# Mutating a minibinder against a Tindallia acyl-CoA thioester hydrolase

The target is an acyl-CoA thioester hydrolase from Tindallia.

Target sequence: MQPVHSAVKDYRFYHQIRVRYPEVDMQQIVFNANYLTYLDMAWVEYLRNIGLDYGELLKNHEFDSVVAKVTMEYKKPARYDEVLDIYVRVPKLGNKSIPIHFTVCKEGTEEIVLEGEIFHVSYDFEKELSCPIPAFVEEKIRLFEGF

Starting binder sequence: IIMIFRLQAKKKYNVGEKYRLYMIGAATGERLYLVLEVTKSYKKNGKPWFDANFLEKKPDEDLREMLQ

Predicted complex (target, then binder):
């Protein structure tokens, strides 16, 4: 019987990345701001994992969103050539809002590098207004997350 | 749309200071340069934090593409 005590116990998905030179400072530690790129990459892969090609949806104006809020808390540094497990989940949905929770761990461990949240708002490109989350997007997220 | 950032920092940032980010949009590959303005500076668990609002991006970048 495996103990259930992880900060990532509520996550069903993660994306791995390897830290490269453009992402680190002179001490070979990831610049804090570069985590935003990592989180965005992992979000796109989350959507792909549940059957949504965000690049195509955006191109075809079928689903667009804007970021309303970003929160990031840095727990420990990550260094050049380390591999990071970027856990992604959506704990709930609003009518227009998609709060996305992230936990970044060093590969295969529960050693937390960063905890973050990115709050997306569904957006109508042509009207330049927020709009309800498209039903097909909402349904896939609800099915995957189990709520 | 007003974008709000709440970030732990390596140092204290004062209200009114500019903070610059860049990122690469995963869906588009586009480089995005963000300029933020600090609106609140505080400590949380002994570590410096700040709140900031999005101020501007590079003239050749669309806001919607910037945040994908």
């Amino acid at each position: 019987m495996q103990p259930v005590h992880s900060a990532v116990k509520d996550y069903r998905f993660y994306h791995q990345i390897r830290v490269r030179y453009p992402e680190v400072d002179m001490q070979q530690i990831v610049f804090n701001a570069n985590y935003l790129t990592y989180l965005d990459m992992a979000w796109v892969e989350y959507l792909r994992n549940i059957g949504l090609d965000y690049g195509e949806l955006l191109k075809n104006h079928e689903f667009d969103s804007v970021v309303a809020k970003v929160t990031m808390e840095y727990k420990k540094p990550a260094r050049y050539d380390e591999v990071l497990d970027i856990y992604v989940r959506v704990p709930k949905l609003g009518n227009k809002s998609i709060p996305i929770h992230f936990t970044v761990c060093k590969e295969g461990t529960e050693e937390i590098v960063l905890e973050g949240e990115i709050f997306h708002v569904s957006y109508d490109f042509e009207k330049e207004l927020s709009c309800p989350i498209p039903a097909f997007v909402e349904e896939k997220i609800r099915l995957f997350e189990g709520f | 749309i007003i974008m709000i950032f709440r970030l732990q920092a390596k140092k204290k940032y004062n209200v009114g200071e500019k903070y610059r980010l860049y990122m690469i949009g995963a869906a588009t590959g586009e480089r995005l340069y963000l300029v933020l303005e600090v609106t609140k500076s505080y400590k949380k668990n002994g570590k410096p934090w700040f709140d900031a609002n999005f101020l501007e991006k590079k003239p050749d970048e669309d806001l919607r593409e910037m945040l994908q």

All structures and outcomes here are computed predictions, and none has been checked by experiment.

## K to N at position 10, A to S at position 26, Q to E at position 68

With these three loop mutations, predicted affinity is lower than for the starting binder, which remains the reference, the best design so far. The mutant cannot be placed reliably on the target. In the reference, binder K10 and Q68 only graze the target, while A26 lies against target D40, M41 and V44 and hydrogen bonds to D40 through its backbone. A hydroxyl may suit that partly greasy spot poorly.

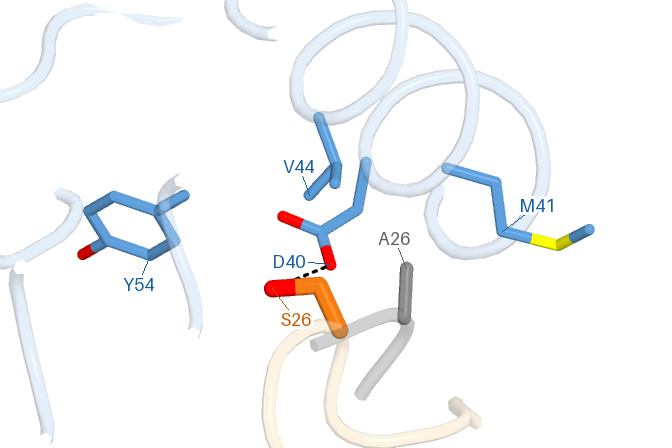
A to S at binder position 26 near target D40, M41, V44 and Y54, with the old side chain gray, the new one orange and target residues blue. Throughout, dashed lines are the polar contacts of just the one model drawn; the text goes by what most predictions agree on, which may be fewer bonds.

## F to L at position 5, R to K at position 64, Q to E at position 68

This design is inferior to the reference by the score, and its binding position is uncertain. Binder F5, in the first strand, normally rests on target V70, and the helix residue R64 on target F125. Both replacements are smaller and may cover less surface. E68 could also be repelled by nearby target D40.

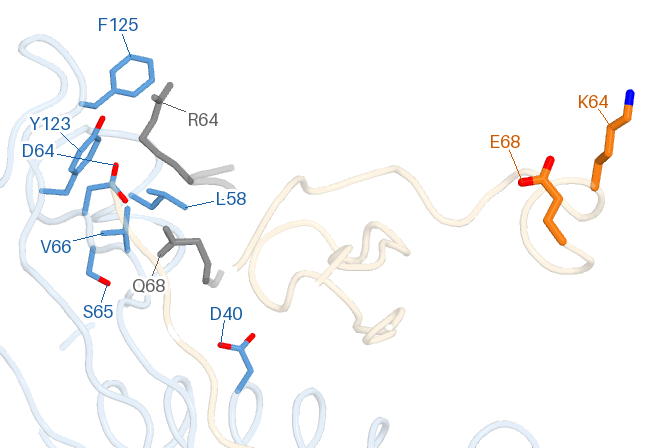
Q to E at position 68 and R to K at position 64, overlaid on the earlier pose, with target D40, L58, V66, Y123 and F125 among the residues drawn.

## I to S at position 4, Q to S at position 8, A to F at position 27

Predicted affinity is much higher, and this design becomes the reference. The binder's first strand pairs with a target strand, as neighbors do in a β-sheet, and both serines preserve that pairing: S4 bonds backbone to backbone with target A68 and V70, and S8 with M72. S8 gives up the glutamine's packing against target Y74 but keeps a hydrogen bond to its backbone.

In the binder loop, A27 hardly reached the target, whereas F27 lies on target G55 and L58, plausibly burying more hydrophobic surface. The binder also shifts. Its Y22 gains a backbone bond to target A33 and its L21 reaches M72, while its M23 leaves L36 and D40 and its A26 loses the bond to D40. The gain cannot be assigned to any one mutation.

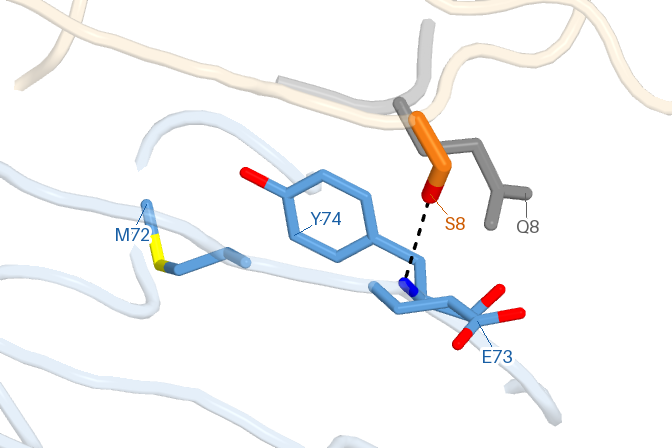
Q to S at position 8, beside target M72, E73 and Y74.

## F to L at position 5, L to R at position 7, I to A at position 24, R to S at position 31

The result is far inferior by the score, with no dependable model of the complex. In the reference, binder F5 and L7 cover target V70 and M72, and the loop residue I24 touches target T37. Shrinking two of these side chains and charging the third probably weakens hydrophobic packing. Binder R31, in a loop, had no lasting contact to lose.

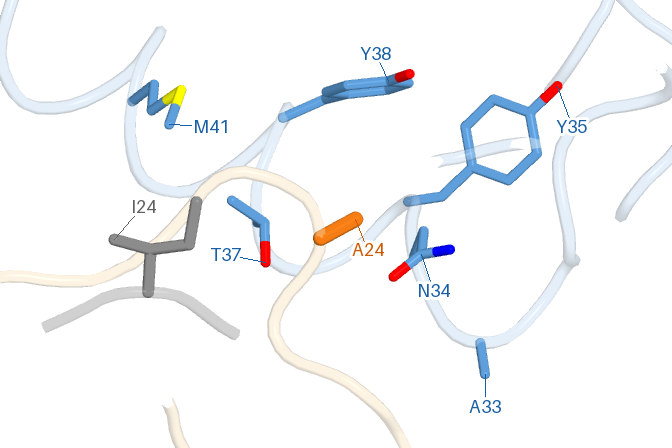
I to A at position 24, overlaid on the earlier pose, near target A33, N34, Y35, T37, Y38 and M41.

## I to L at position 1, M to Q at position 3, K to Q at position 10, I to E at position 24

Predicted affinity is much lower, and no clear binding mode emerges. At the binder's N-terminus, I1 had nestled among target V66, A68, V121 and Y123, with M3 on V67. These largely nonpolar partners would offer glutamine little and may fit leucine differently. E24 adds a charge where isoleucine met target T37, while binder K10 was only peripheral.

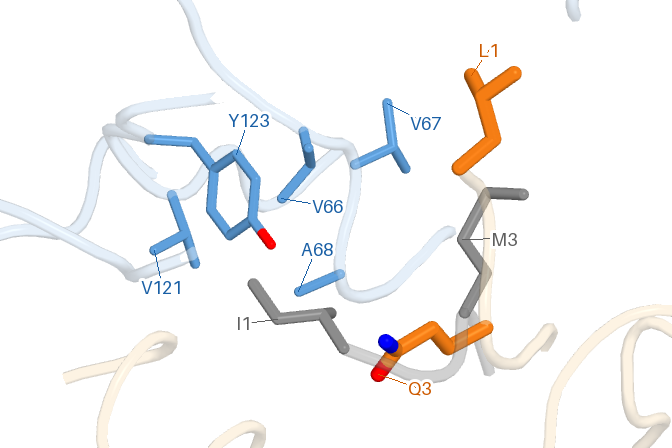
I to L at position 1 and M to Q at position 3, overlaid on the earlier pose, near target V66, V67, A68, V121 and Y123.

## R to Q at position 6, G to P at position 25, F to L at position 27, L to V at position 32

This design is superior by the score and becomes the reference. Binder R6 had placed a positive charge beside target K69. The neutral Q6 keeps the strand's backbone bonds to target V70 and M72 and adds hydrogen bonds to K69 and T71. Exchanging repulsion for hydrogen bonding is a likely benefit, though the other mutations may contribute.

Binder L27 lies on target Y54 and G55, P25 just brushes D40, and V32, in the third strand, has no stable target contact. Binder M23 returns to target L36 and D40. Binder Y22 gains a hydrogen bond to N34 but loses its backbone bonds to A33 and T37, and L21 leaves M72.

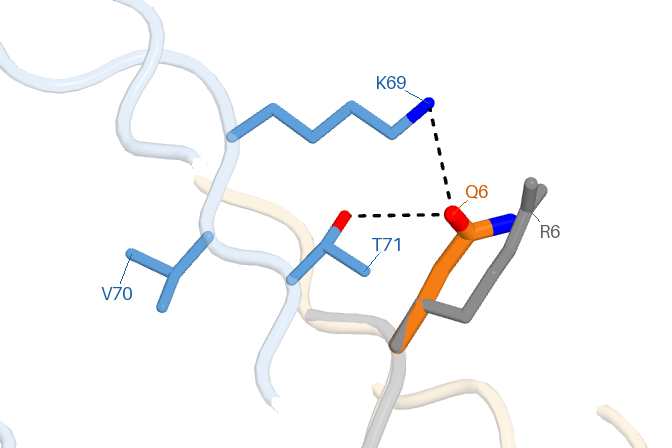
R to Q at position 6, beside target K69, V70 and T71.

## Q to M at position 6, L to Q at position 27

Here predicted affinity is far lower, and the binder has no well-defined placement. Methionine cannot reproduce the side-chain hydrogen bonds from binder Q6 to target K69 and T71, and Q27 brings an amide to where leucine covered target Y54 and G55. Either mismatch in polarity could be responsible.

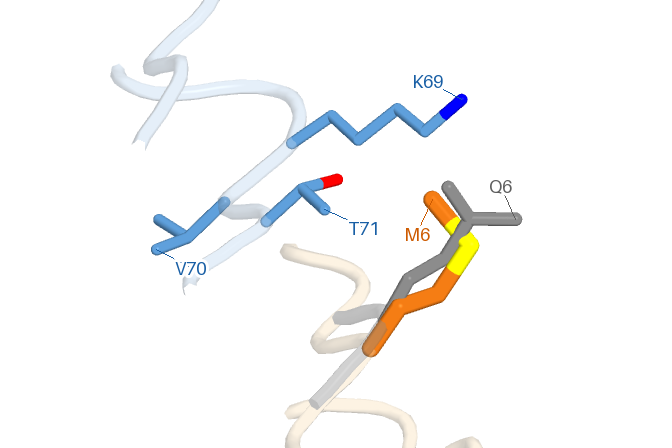
Q to M at position 6, with target K69, V70 and T71.

## M to S at position 3, L to E at position 7, Y to I at position 22, I to L at position 24

By the score this combination is far inferior, and its docking is unreliable. Binder S3 and E7 replace hydrophobic partners of target V67 and M72 with polar groups. In the second strand, I22 removes a tyrosine that lay on target A33 and N34 and hydrogen bonded to N34. Binder I24 bonded to target T37 through its backbone, which leucine could in principle still do.

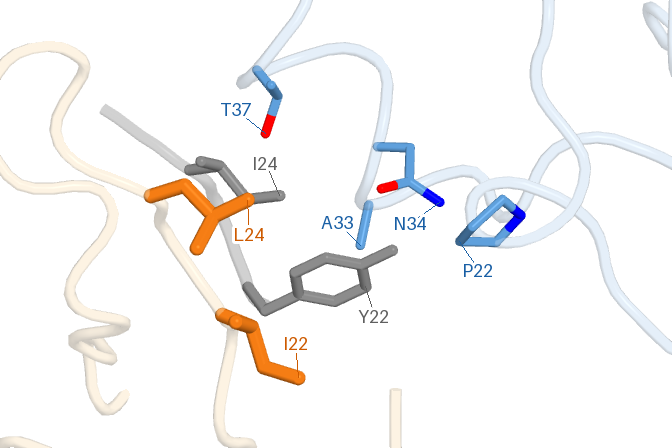
Y to I at position 22 and I to L at position 24, overlaid on the earlier pose, near target P22, A33, N34 and T37.

## F to V at position 5, S to Y at position 8, I to R at position 24

These mutations give a much lower predicted affinity and leave the complex unresolved. Valine offers target V70 less surface than binder F5 did. Tyrosine may crowd the place where binder S8 meets target M72, E73 and Y74, and R24 puts a long, charged side chain near target T37.

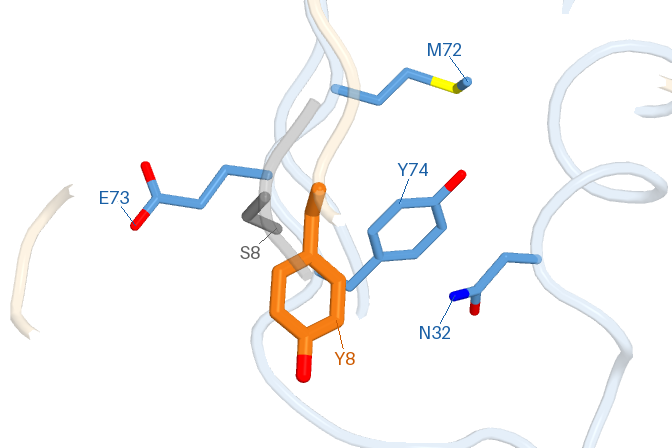
S to Y at position 8, near target N32, M72, E73 and Y74.

## L to I at position 7, A to L at position 26

Predicted affinity is lower than for the reference. Binder I7 keeps target M72 and adds Y74, but the loop rearranges. L26 abandons alanine's site on target D40, M41 and V44 and takes over Y54 and G55 from binder L27. Binder I24 loses its backbone bond to T37, although Y22 regains bonds to A33 and T37 and L21 returns to M72. Leucine may simply be too large for the alanine site.

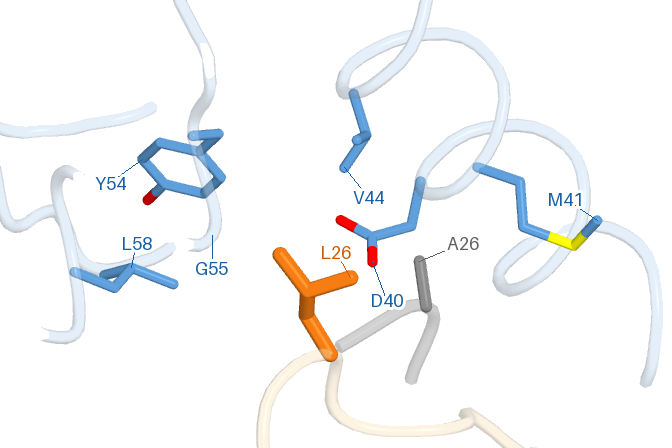
A to L at position 26, with target D40, M41, V44, Y54, G55 and L58.

## Q to E at position 6, W to Y at position 49

The pair is far inferior by the score, and no convincing complex forms in the model. Glutamate might seem a natural partner for target K69, but unlike binder Q6 its side chain cannot donate a hydrogen bond. In the fourth strand, tyrosine also offers less surface than binder W49 laid over target T71 and E73. The two effects cannot be separated.

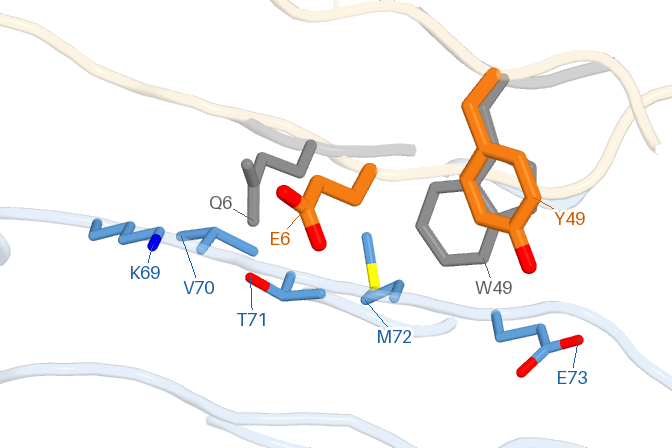
Q to E at position 6 and W to Y at position 49, overlaid on the earlier pose, near target K69, V70, T71, M72 and E73.

## S to F at position 8, M to W at position 23, A to L at position 26

Predicted affinity is much lower, with the binder's position in doubt. Each mutation enlarges a binder residue already touching the target: S8 at E73, M23 at L36 and D40, and A26 at D40, M41 and V44. Crowding is a reasonable inference.

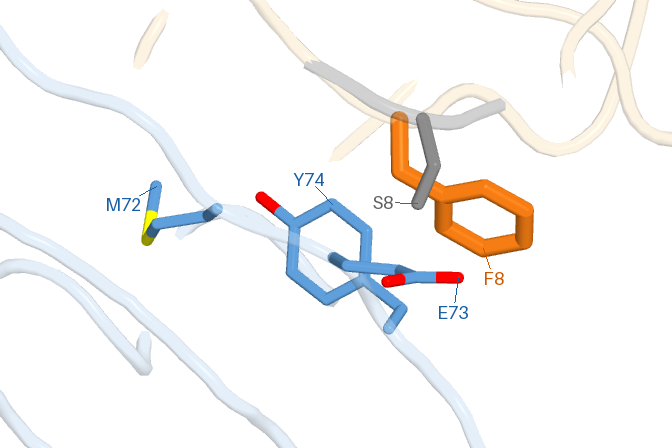
S to F at position 8, overlaid on the earlier pose, beside target M72, E73 and Y74.

## F to Y at position 5, L to V at position 7, S to Y at position 8

This design ranks as far inferior by the score and has no trustworthy bound structure. All three mutations fall in the pairing strand. Binder Y5 adds a hydroxyl near the nonpolar target V70, V7 shortens the reach toward target M72, and Y8 again puts a ring in serine's place. Any of these could disturb the pairing.

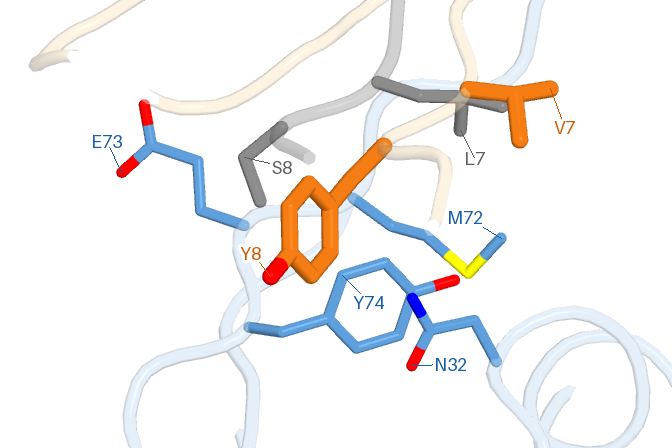
S to Y at position 8 and L to V at position 7, near target N32, M72, E73 and Y74.

## L to M at position 7, L to Y at position 21

Predicted affinity is far lower. Binder M7 reaches target N32 and Y74 as well as M72, and Y21, in the second strand, keeps leucine's contacts with target A33 and L36. The binder shifts, bringing its F5 onto M72 and ending the packing of its Q6 against K69. These changes do not readily explain so large a loss, but they show that extra contacts need not help.

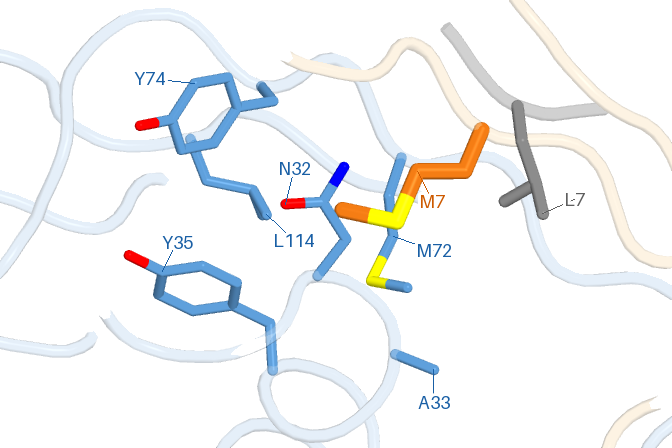
L to M at position 7, with target N32, A33, Y35, M72, Y74 and L114.

## V to I at position 35, F to L at position 54

Predicted affinity is higher, making this design the reference. These binder positions, in the third and fourth strands, have no persistent target contact before or after mutation. The interface therefore offers no explanation, though better packing within the binder is possible.

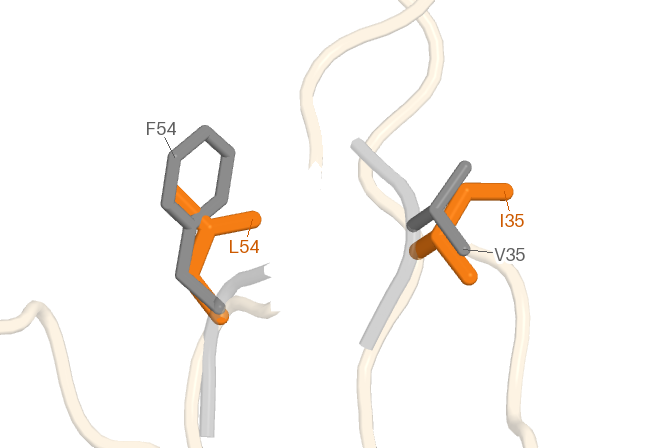
V to I at position 35 and F to L at position 54, with no target residue close enough to draw.

## S to V at position 4, Q to W at position 6

The design is far inferior by the score. The strand's backbone bonds to target A68, V70 and M72 survive, and both new side chains rest against target K69. However, binder V4 loses serine's additional hydrogen bond to the A68 backbone, and W6 loses glutamine's bonds to K69 and T71. Nonpolar packing appears to be a poor substitute for these polar contacts.

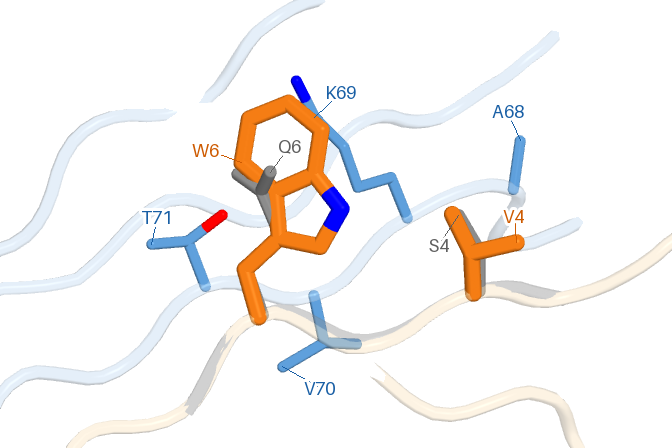
Q to W at position 6 and S to V at position 4, beside target A68, K69, V70 and T71.

## S to L at position 4, S to F at position 8, P to H at position 25

Predicted affinity is much lower, and the binder cannot be positioned with confidence. Binder L4 lacks a hydroxyl to bond with the target A68 backbone, and F8 brings bulk next to target E73. H25 replaces a proline that scarcely met target D40 but may have stiffened the loop.

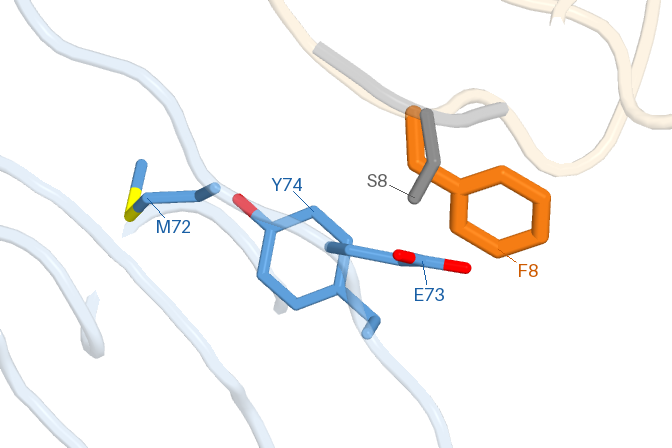
S to F at position 8, with target M72, E73 and Y74.

## What the target wants from a binder

The best design overall comes from V to I at position 35 and F to L at position 54, added to the two earlier sets of retained mutations. Its predicted affinity is much higher than the starting binder's, and its interface is modelled with confidence.

Final binder sequence: IIMSFQLSAKKKYNVGEKYRLYMIPALTGERVYLILEVTKSYKKNGKPWFDANLLEKKPDEDLREMLQ

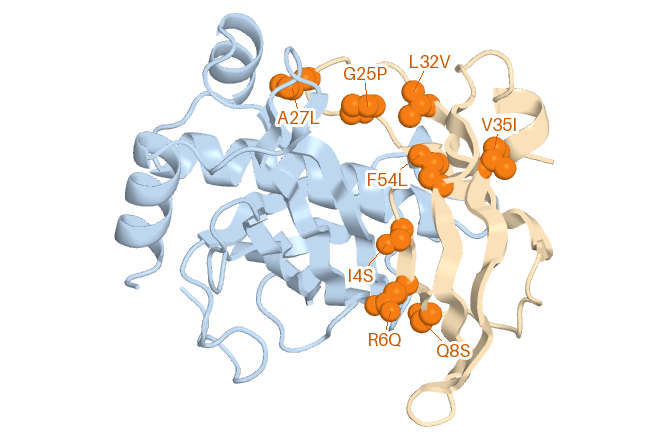
The whole final complex, with the target pale blue, the binder pale orange and side chains that differ from the start as orange spheres.

The predictions favor a binder strand that pairs with target A68, V70 and M72 and alternates in side-chain character. Hydrophobic binder residues I1, M3, F5 and L7 cover target A68 and V121, V67, V70 and M72, respectively. Polar ones alternate with them: small serines at positions 4 and 8, and a neutral glutamine at position 6 that bonds to target K69 and T71. From the binder's fourth strand, W49 covers target T71 and E73, and K47 forms a salt bridge with E73.

A second patch faces the target's helices. Binder L21, Y22 and M23 meet target A33, N34, L36 and D40, while the backbones of binder I24 and A26 bond to T37 and D40. Here the predictions favor a small alanine at position 26 and a larger hydrophobic side chain at position 27, near target Y54 and G55.

They disfavor designs with aromatic rings at binder position 8, nonpolar residues at 4 or 6, charges at 6, 7 or 24, extra bulk at 26, or a replacement for F5. Since every design changes several residues at once, these preferences are inferences from combinations.